# Mutating a minibinder against a bacterial thioesterase superfamily protein

Our target was a bacterial thioesterase superfamily protein: MREITFSGEIEVRYSDLDAYGHVNHATYFTYLETVRTKVFLYEFNELIKQGIYLIIVNASCDFKHPIHLGDKVIVSFNLKELKRTSFTLTYSIHNGSGLEYATAQTTLVSYDNNRKKAVPLPDLILSKFS

We began with this minibinder: SPDAYKRPYYFGLWYARRGELEKSLAQLREAFRALGGDRRARRALVREVERKARSFFEEPGDAEKMRRFFEAVRRAAQ

Modelled complex:
């Protein structure tokens, strides 16, 4: 099976570090969001105009290796599961050279802010993974 | 709705990419049903499926699987 993989690079910032000189683990979720938003920027902006938000309802991360200032950081992700109103992404945070800092998953729901309820995933999202 | 075929078409492609070919065919049959008796639209959708899904079968040994799948898609569109 051949997956569609999306990716983006993260520039580690000094403000990302904790007192130990490592990227704070909570910030790993910010890295996921940063790359996800870059990849889906057009789609997210078009859907917001319609009052449709893609909201996180679950997120998990397995932390394997610390990230330091100056490290090369790439977030790669692909579709793990596609349902009527939701989809699940699986992520790798890695250096592009065989070191994996973390793995993660997020589930996003298509939410109509005007109707205050989950709605079927828009065609604009479905076509992205096709 | 003139766009009713799109959702089962997209799910059909998703299942085909995963190698879940029977689930893919089930969805594509729904897409063809949504096009009704419009034979021109059905043929156009077959061509689009073949164009999009060809790359899902690029491993050694996939050629026969691809031919059987596309034959089934064409049959479903009749």
């Amino acid at each position: 099976m051949r997956e569609i993989t999306f990716s983006g690079e993260i520039e580690v910032r000094y403000s990302d570090l904790d007192a130990y000189g490592h990227v704070n683990h909570a910030t790993y979720f910010t890295y996921l969001e940063t790359v996800r938003t870059k990849v889906f920027l057009y789609e997210f902006n078009e859907l917001i105009k319609q009052g449709i938000y893609l909201i996180i309802v679950n997120a998990s991360c397995d932390f394997k290796h610390p990230i330091h200032l100056g490290d090369k950081v790439i977030v790669s992700f692909n579709l793990k599961e596609l349902k009527r109103t939701s989809f699940t992404l699986t992520y790798s945070i890695h250096n592009g050279s065989g070191l994996e800092y973390a793995t993660a998953q997020t589930t996003l729901v298509s939410y109509d802010n005007n109707r205050k309820k989950a709605v079927p995933l828009p065609d604009l999202i479905l076509s992205k993974f096709s | 709705s003139p766009d009713a075929y799109k959702r089962p078409y997209y799910f059909g492609l998703w299942y085909a990419r995963r190698g879940e070919l029977e689930k893919s065919l089930a969805q594509l049959r729904e897409a063809f049903r949504a096009l009704g008796g419009d034979r021109r639209a059905r043929r156009a959708l077959v061509r689009e499926v073949e164009r999009k899904a060809r790359s899902f079968f690029e491993e050694p040994g996939d050629a026969e699987k691809m031919r059987r799948f596309f034959e089934a898609v064409r049959r479903a569109a009749q």

Every structure and outcome you will meet here was predicted by a computer, and none was measured at the bench.

## G19N

Let's start in a binder loop, where G19 only grazed the target's M1, and change it to asparagine. Predicted binding was essentially unchanged, so the starting design remained the parent. N19 found no lasting contact, and its amide apparently had little to offer there.

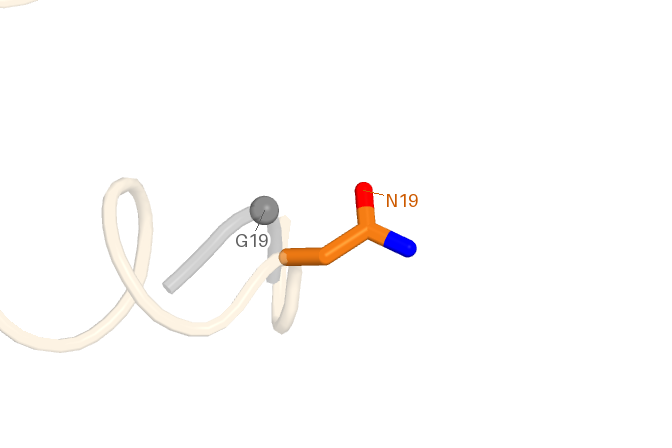
G19N, with no target residue near enough to draw; close-ups show the old side chain in gray, the new one in orange and target residues in blue. Only one of the repeated predictions is pictured each time, with dashes for its possible hydrogen bonds; the text follows the consensus of the predictions, so the two can differ.

## Y10S/F11E

Next came two aromatic residues on the binder's first helix. Y10 lay against the target's D123, L126, S127 and S130, and F11 against its L82, K83 and L126. With serine and glutamate in their places, predicted binding was far weaker, and the variant could not be placed reliably on the target. Both rings had covered nonpolar surface, which a small hydroxyl and a carboxylate would probably do poorly. This variant alone could not divide the blame.

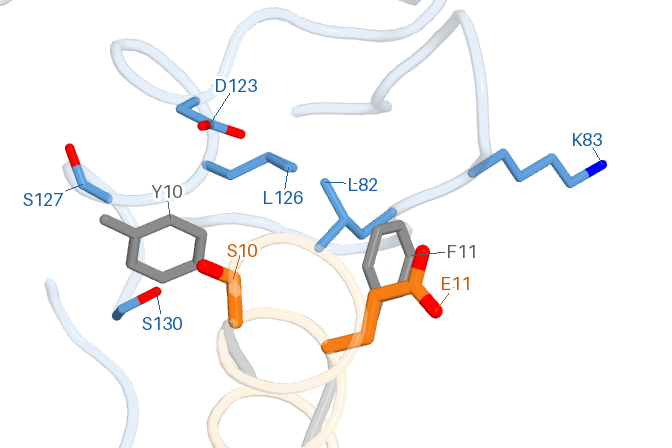
Y10S/F11E laid onto the parent's pose, with target residues L82, K83, D123, L126, S127 and S130.

## R18K/E59L

The binder's R18 hydrogen-bonded to the backbone of the target's K80, while E59, in a loop, had no regular partner. Changing them to lysine and leucine left predicted binding about where it was, and the parent stayed. K18 only brushed the target's K80, and L59 made no lasting contact. The lost hydrogen bond seemed dispensable in this design.

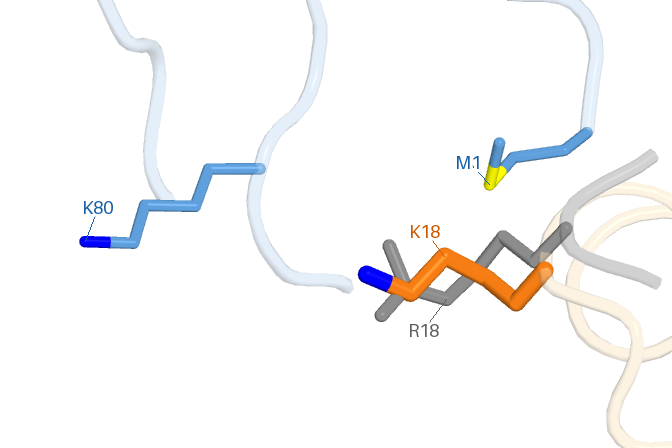
R18K beside the target's M1 and K80.

## Y10S

Now take Y10S alone, removing the ring that rested on the target's D123, L126, S127 and S130. Predicted binding became much weaker, again with no dependable pose. So this mutation sufficed to disrupt the modelled interface, probably because serine was too small and polar to cover the face of that target helix.

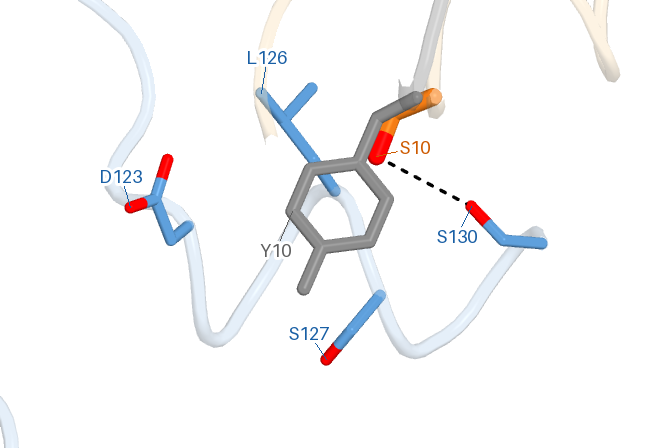
Y10S with the target's D123, L126, S127 and S130.

## R7S/F11Y

The binder's R7 hydrogen-bonded to the backbone of the target's R84 and L121 and leaned on L126. This variant shortened it to serine and added a hydroxyl to F11, the ring against the target's L82, K83 and L126. Predicted binding was stronger, and the variant became the parent.

S7 hardly reached the target's D123 and L126. Y11 still packed against both target leucines and now hydrogen-bonded to the backbone of K83. Tyrosine may have suited a spot where nonpolar side chains adjoined exposed backbone, but the gain belonged to the pair.

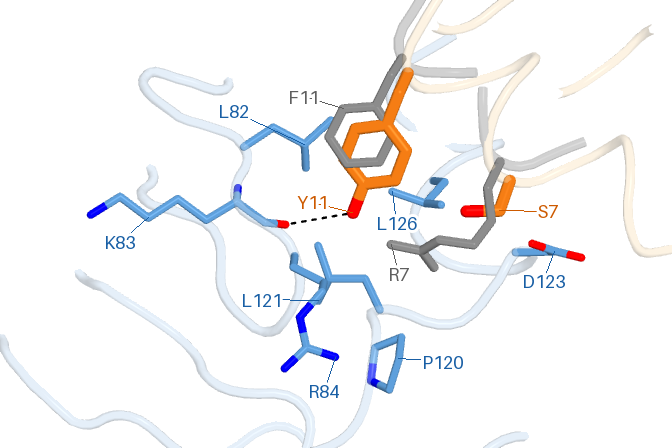
R7S/F11Y with the target's L82, K83, R84, P120, L121, D123 and L126.

## S7Y/W14L/E58W

Here we had three mutations. S7 made only glancing contact, W14 lay along the target's strand from L79 to L82, and E58 formed a salt bridge with the target's R2. The result was far weaker predicted binding, and no convincing pose emerged. Added bulk at binder position 7, altered packing at 14 or the lost charge at 58 could each have contributed.

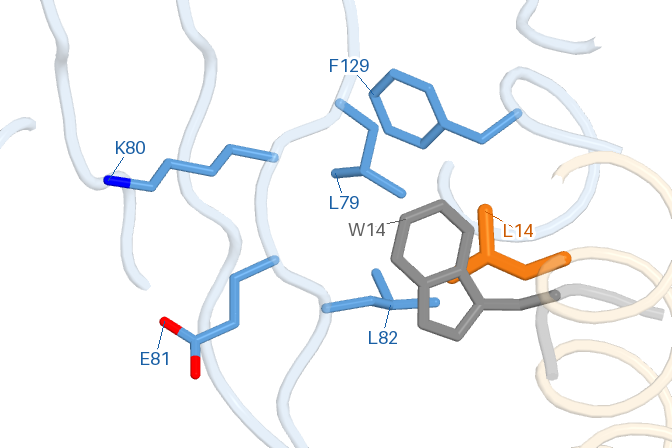
W14L with the target's L79, K80, E81, L82 and F129.

## W14I

What about changing only W14, the binder's ring along target residues L79 to L82, and making it isoleucine? Predicted binding grew stronger, and W14I was carried forward.

I14 packed against the target's L82, L126, F129 and S130. Around it, the binder's R17 gained a backbone-to-backbone hydrogen bond with the target's R2 and another bond to the backbone of S130, and R18 reached the backbone of the target's L79. The binder's Y10 lost touch with S130. The compact, branched side chain probably fitted the hollow between the target's strand and helix, letting its neighbors settle differently.

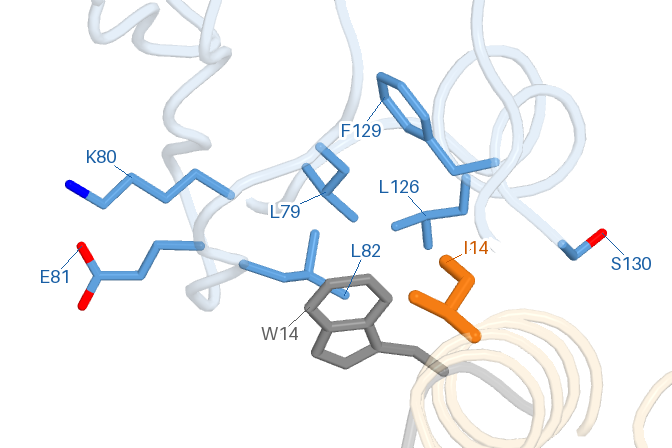
W14I with the target's L79, K80, E81, L82, L126, F129 and S130.

## Y10L/Q27H/K52R

This variant changed a residue on each binder helix. Y10 was touching the target's D123, L126 and S127, while Q27 on the second helix and K52 on the third had no persistent contacts. Together, the mutations gave stronger predicted binding, and all three passed into the new parent.

L10 kept contact with the target's D123 and L126, and H27 remained uninvolved. R52 hydrogen-bonded to both the backbone and side chain of the target's S130. The binder's Y15 now packed against the target's L82 and bonded to its backbone, while L21 and F57 let go of the target's M1. Leucine plausibly preserved the nonpolar cover while arginine added a polar anchor, though their shares could not be separated here.

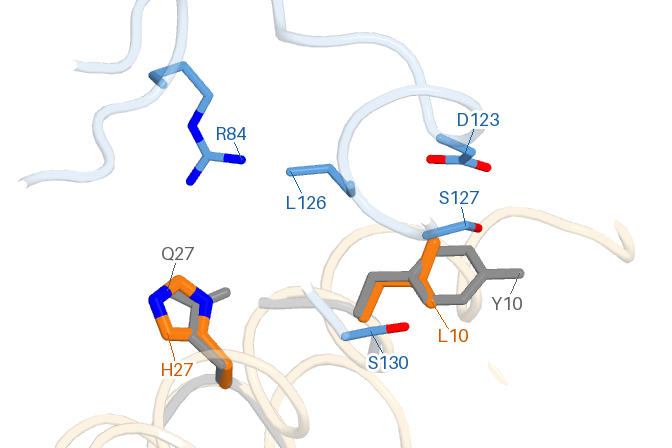
Y10L/Q27H with the target's R84, D123, L126, S127 and S130.

## S7N

Back at the binder's S7, which just skimmed the target's D123 and L126, we tried asparagine. This time predicted binding was weaker, and serine stayed. Yet N7 made new hydrogen bonds to the target's D123 and the backbone of L121. The contacts did not explain the loss, which is a useful reminder that added hydrogen bonds need not improve an interface.

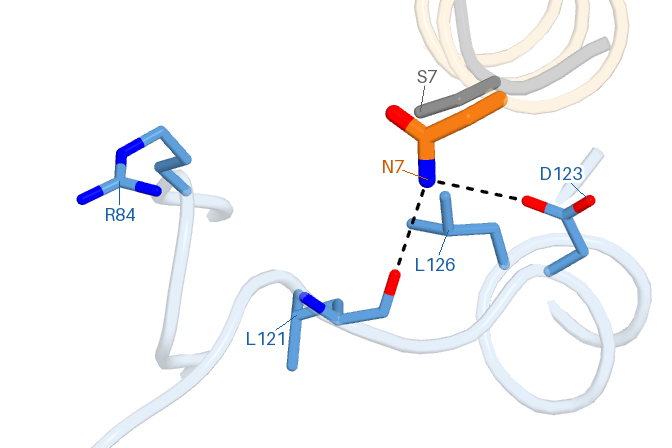
S7N with the target's R84, L121, D123 and L126.

## R52Y

The binder's R52, which bonded to the backbone and side chain of the target's S130, was changed to tyrosine. Much weaker predicted binding followed. Y52 had no stable contact, and both the backbone-to-backbone bond from the binder's R17 and the salt bridge from E58 to the target's R2 disappeared. A rigid ring probably could not reproduce arginine's reach and hydrogen bonding, and the disturbance seemed to spread.

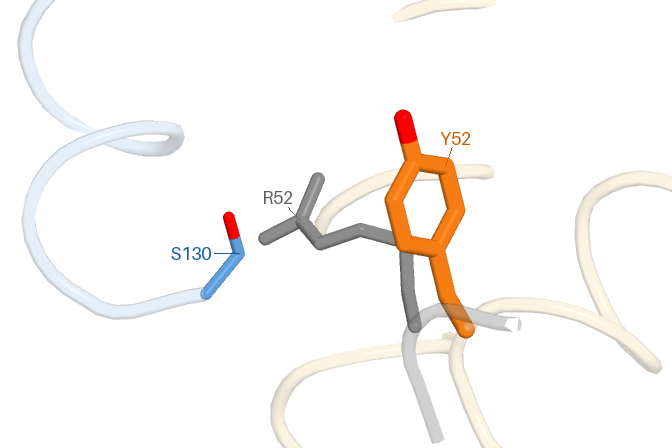
R52Y beside the target's S130.

## L10Q/R17H/F56Q

In the parent, L10 packed against the target's D123 and L126, and F56 lightly touched its M1 and R2. The binder's R17 lay against the target's R2 and I4 and hydrogen-bonded to the backbone of R2 and S130. Replacing all three made predicted binding far weaker and left the pose unresolved. Glutamine at binder position 10 may have been too polar, and histidine at 17 too short to link the two ends of the target chain, but neither was tested alone.

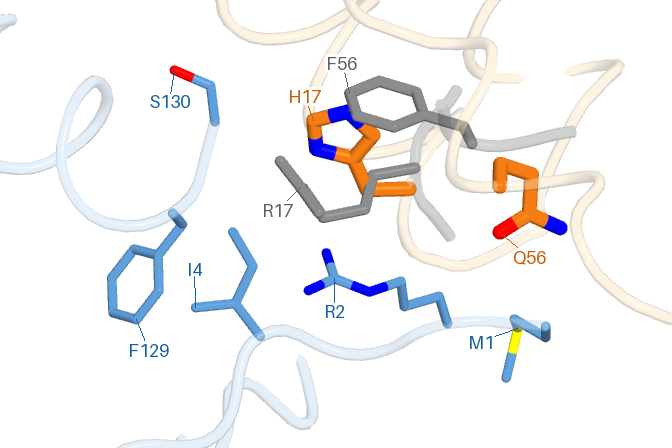
R17H/F56Q with the target's M1, R2, I4, F129 and S130.

## R52M

Methionine offered a long, flexible, uncharged replacement for R52, the binder's hydrogen-bonding partner for the target's S130. Predicted binding came out weaker, so the parent was kept. M52 made no enduring contact. Length and flexibility apparently could not stand in for arginine's charged, hydrogen-donating tip.

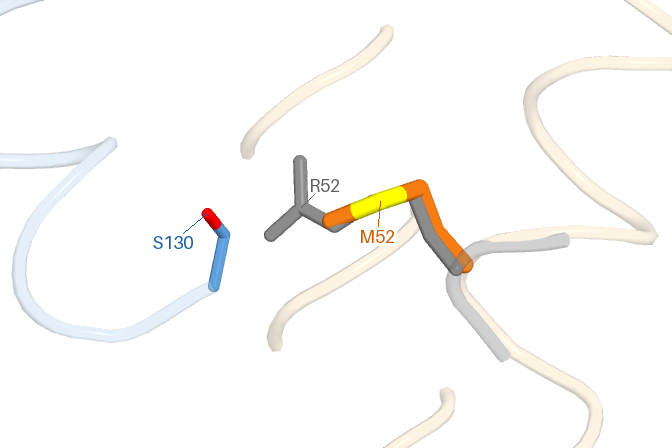
R52M beside the target's S130.

## R52W

Then tryptophan took the place of R52 and its bonds to the target's S130. Predicted binding was weaker by a wide margin, and W52 did not settle against the target either. All three replacements had lost S130, and the aromatic ones fared worse than methionine, suggesting an extra cost for rigid bulk.

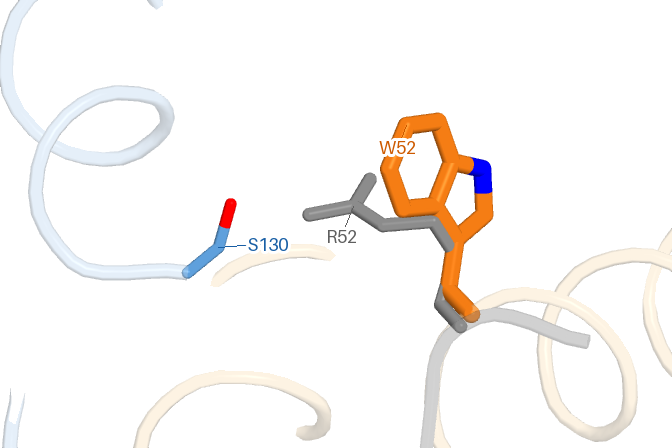
R52W beside the target's S130.

## K6A

The binder's K6, on the first helix, made only slight contact with the target's D123. Trimming it to alanine made no appreciable difference to predicted binding, and the parent stood. A6 also grazed D123, and a salt bridge appeared between the binder's R18 and the target's E3 without evident benefit. The lysine seemed to contribute little, despite having an acid nearby.

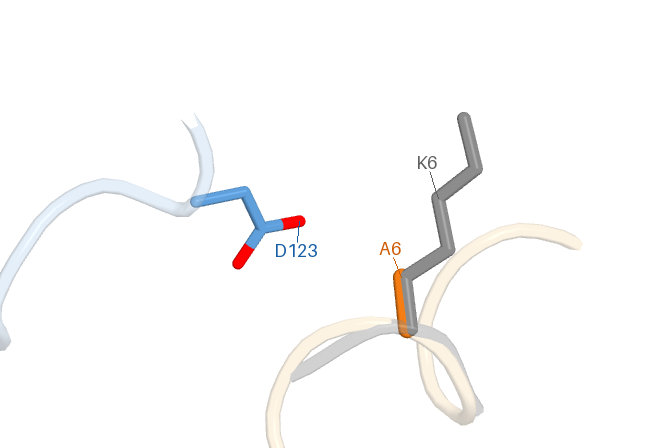
K6A beside the target's D123.

## Y11F/R18G/E58D

By now the binder's Y11 packed against the target's L82 and L126 and bonded to the backbone of both K83 and R84. R18 bonded to the backbone of the target's L79 and K80, and E58 paired with its R2. With all three mutated, predicted binding was very much weaker.

F11 still packed but made no hydrogen bonds, G18 merely brushed the target's M1, and the binder's Y15 stopped packing against L82. D58 kept the salt bridge. Losing backbone bonds at two positions was a likely cause, and glycine may also have loosened the helix.

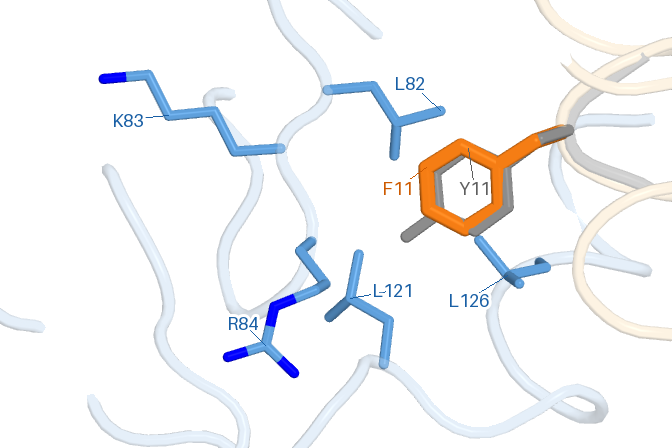
Y11F with the target's L82, K83, R84, L121 and L126.

## Y11R/E58D

This variant put arginine in place of Y11, with its leucine packing and backbone bonds, and again shortened E58, the partner of the target's R2. Predicted binding held roughly level, so the parent did not change.

R11 kept the bonds to the backbone of the target's K83 and R84 and still rested on L126. D58 traded the salt bridge for a bond to the backbone of the target's M1. This suggested that a hydrogen donor on a long side chain mattered more at binder position 11 than the ring itself.

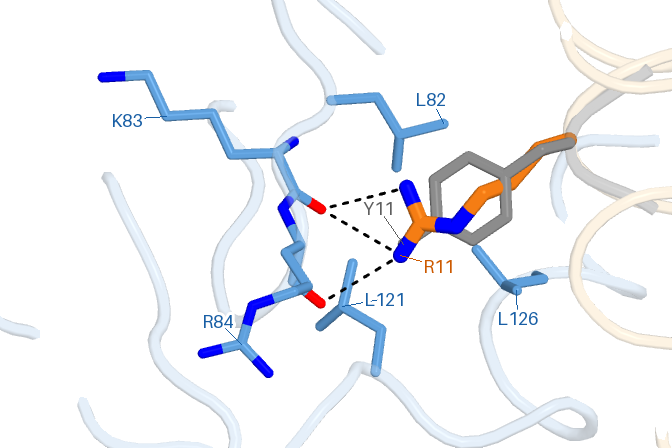
Y11R with the target's L82, K83, R84, L121 and L126.

## S7R/L10F

Both S7 and L10 faced the target's D123 and L126, the serine barely touching and the leucine packing against them. As arginine and phenylalanine, they gave far weaker predicted binding.

R7 formed a salt bridge with the target's D123, bonded to the backbone of L121 and lay on L126, while F10 extended its contact to S127. However, the binder's Y11 lost its bond to the target's R84, and Y15 lost its packing against L82. The larger pair may have nudged the binder's helix away from those contacts.

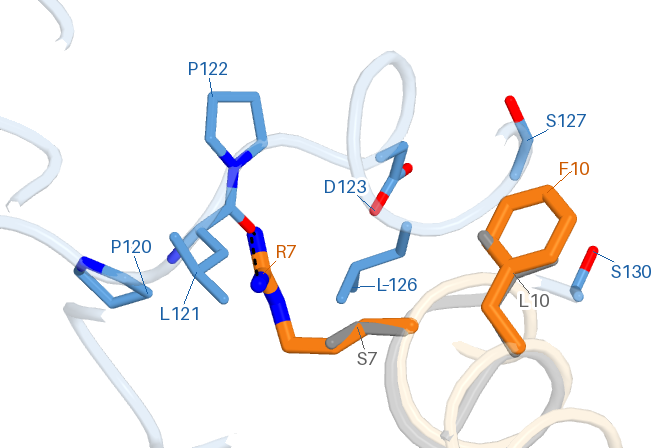
S7R/L10F with the target's P120, L121, P122, D123, L126, S127 and S130.

## S7R/Y11F

Here the starting residues returned at two binder positions, replacing the lightly touching S7 and the Y11 that bonded to the backbone of the target's K83 and R84. Once more, predicted binding was much weaker.

R7 bonded to the backbone of the target's R84 and L121 and packed against P120 and L126. F11 kept the leucine contacts without the hydrogen bonds, and the binder's R52 lost its bond to the backbone of S130. Reaching this stretch of target backbone from position 7 apparently did not substitute for reaching it from 11.

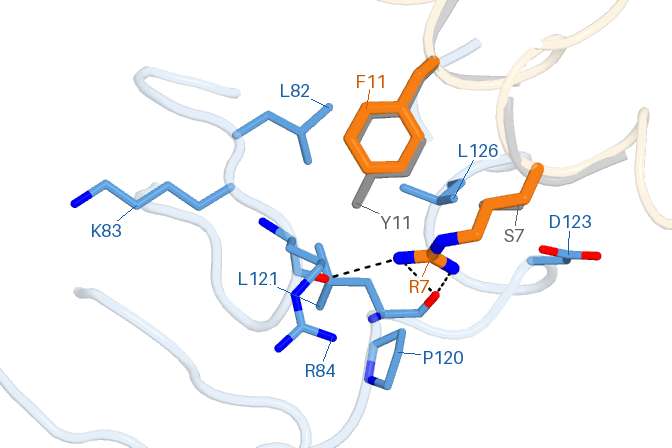
S7R/Y11F with the target's L82, K83, R84, P120, L121, D123 and L126.

## What this target wants from a binder

The best design carried R7S/Y10L/F11Y/W14I/Q27H/K52R. It had a confidently modelled interface and far stronger predicted binding than the start.

Its sequence was: SPDAYKSPYLYGLIYARRGELEKSLAHLREAFRALGGDRRARRALVREVERRARSFFEEPGDAEKMRRFFEAVRRAAQ

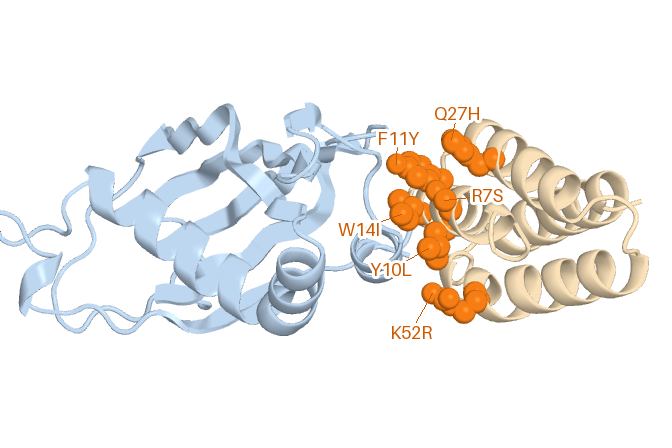
The final complex, with the target in pale blue, the binder in pale orange and side chains that differ from the start as orange spheres.

So what should you take away? The predictions favored nonpolar cover over the target's L82, L126 and F129, with leucine at binder position 10 and isoleucine, in preference to tryptophan, at 14. Position 11 did best with a side chain that both packed and donated hydrogen bonds to the backbone of the target's K83 and R84, as tyrosine and arginine did. At 52 they favored arginine, bonded to the target's S130.

Around that core, the binder's Y15 and R18 held the target's strand from L79 to L82, R17 linked the target's R2 and S130, and E58 paired with R2. Their individual worth was less certain, since none was mutated alone.

The predictions argued against small polar residues at binder position 10, aromatic or nonpolar ones at 52, and losing the hydrogen donor at 11, although that last change was only tested alongside others. At position 7 they favored little serine, even when larger side chains made more contacts.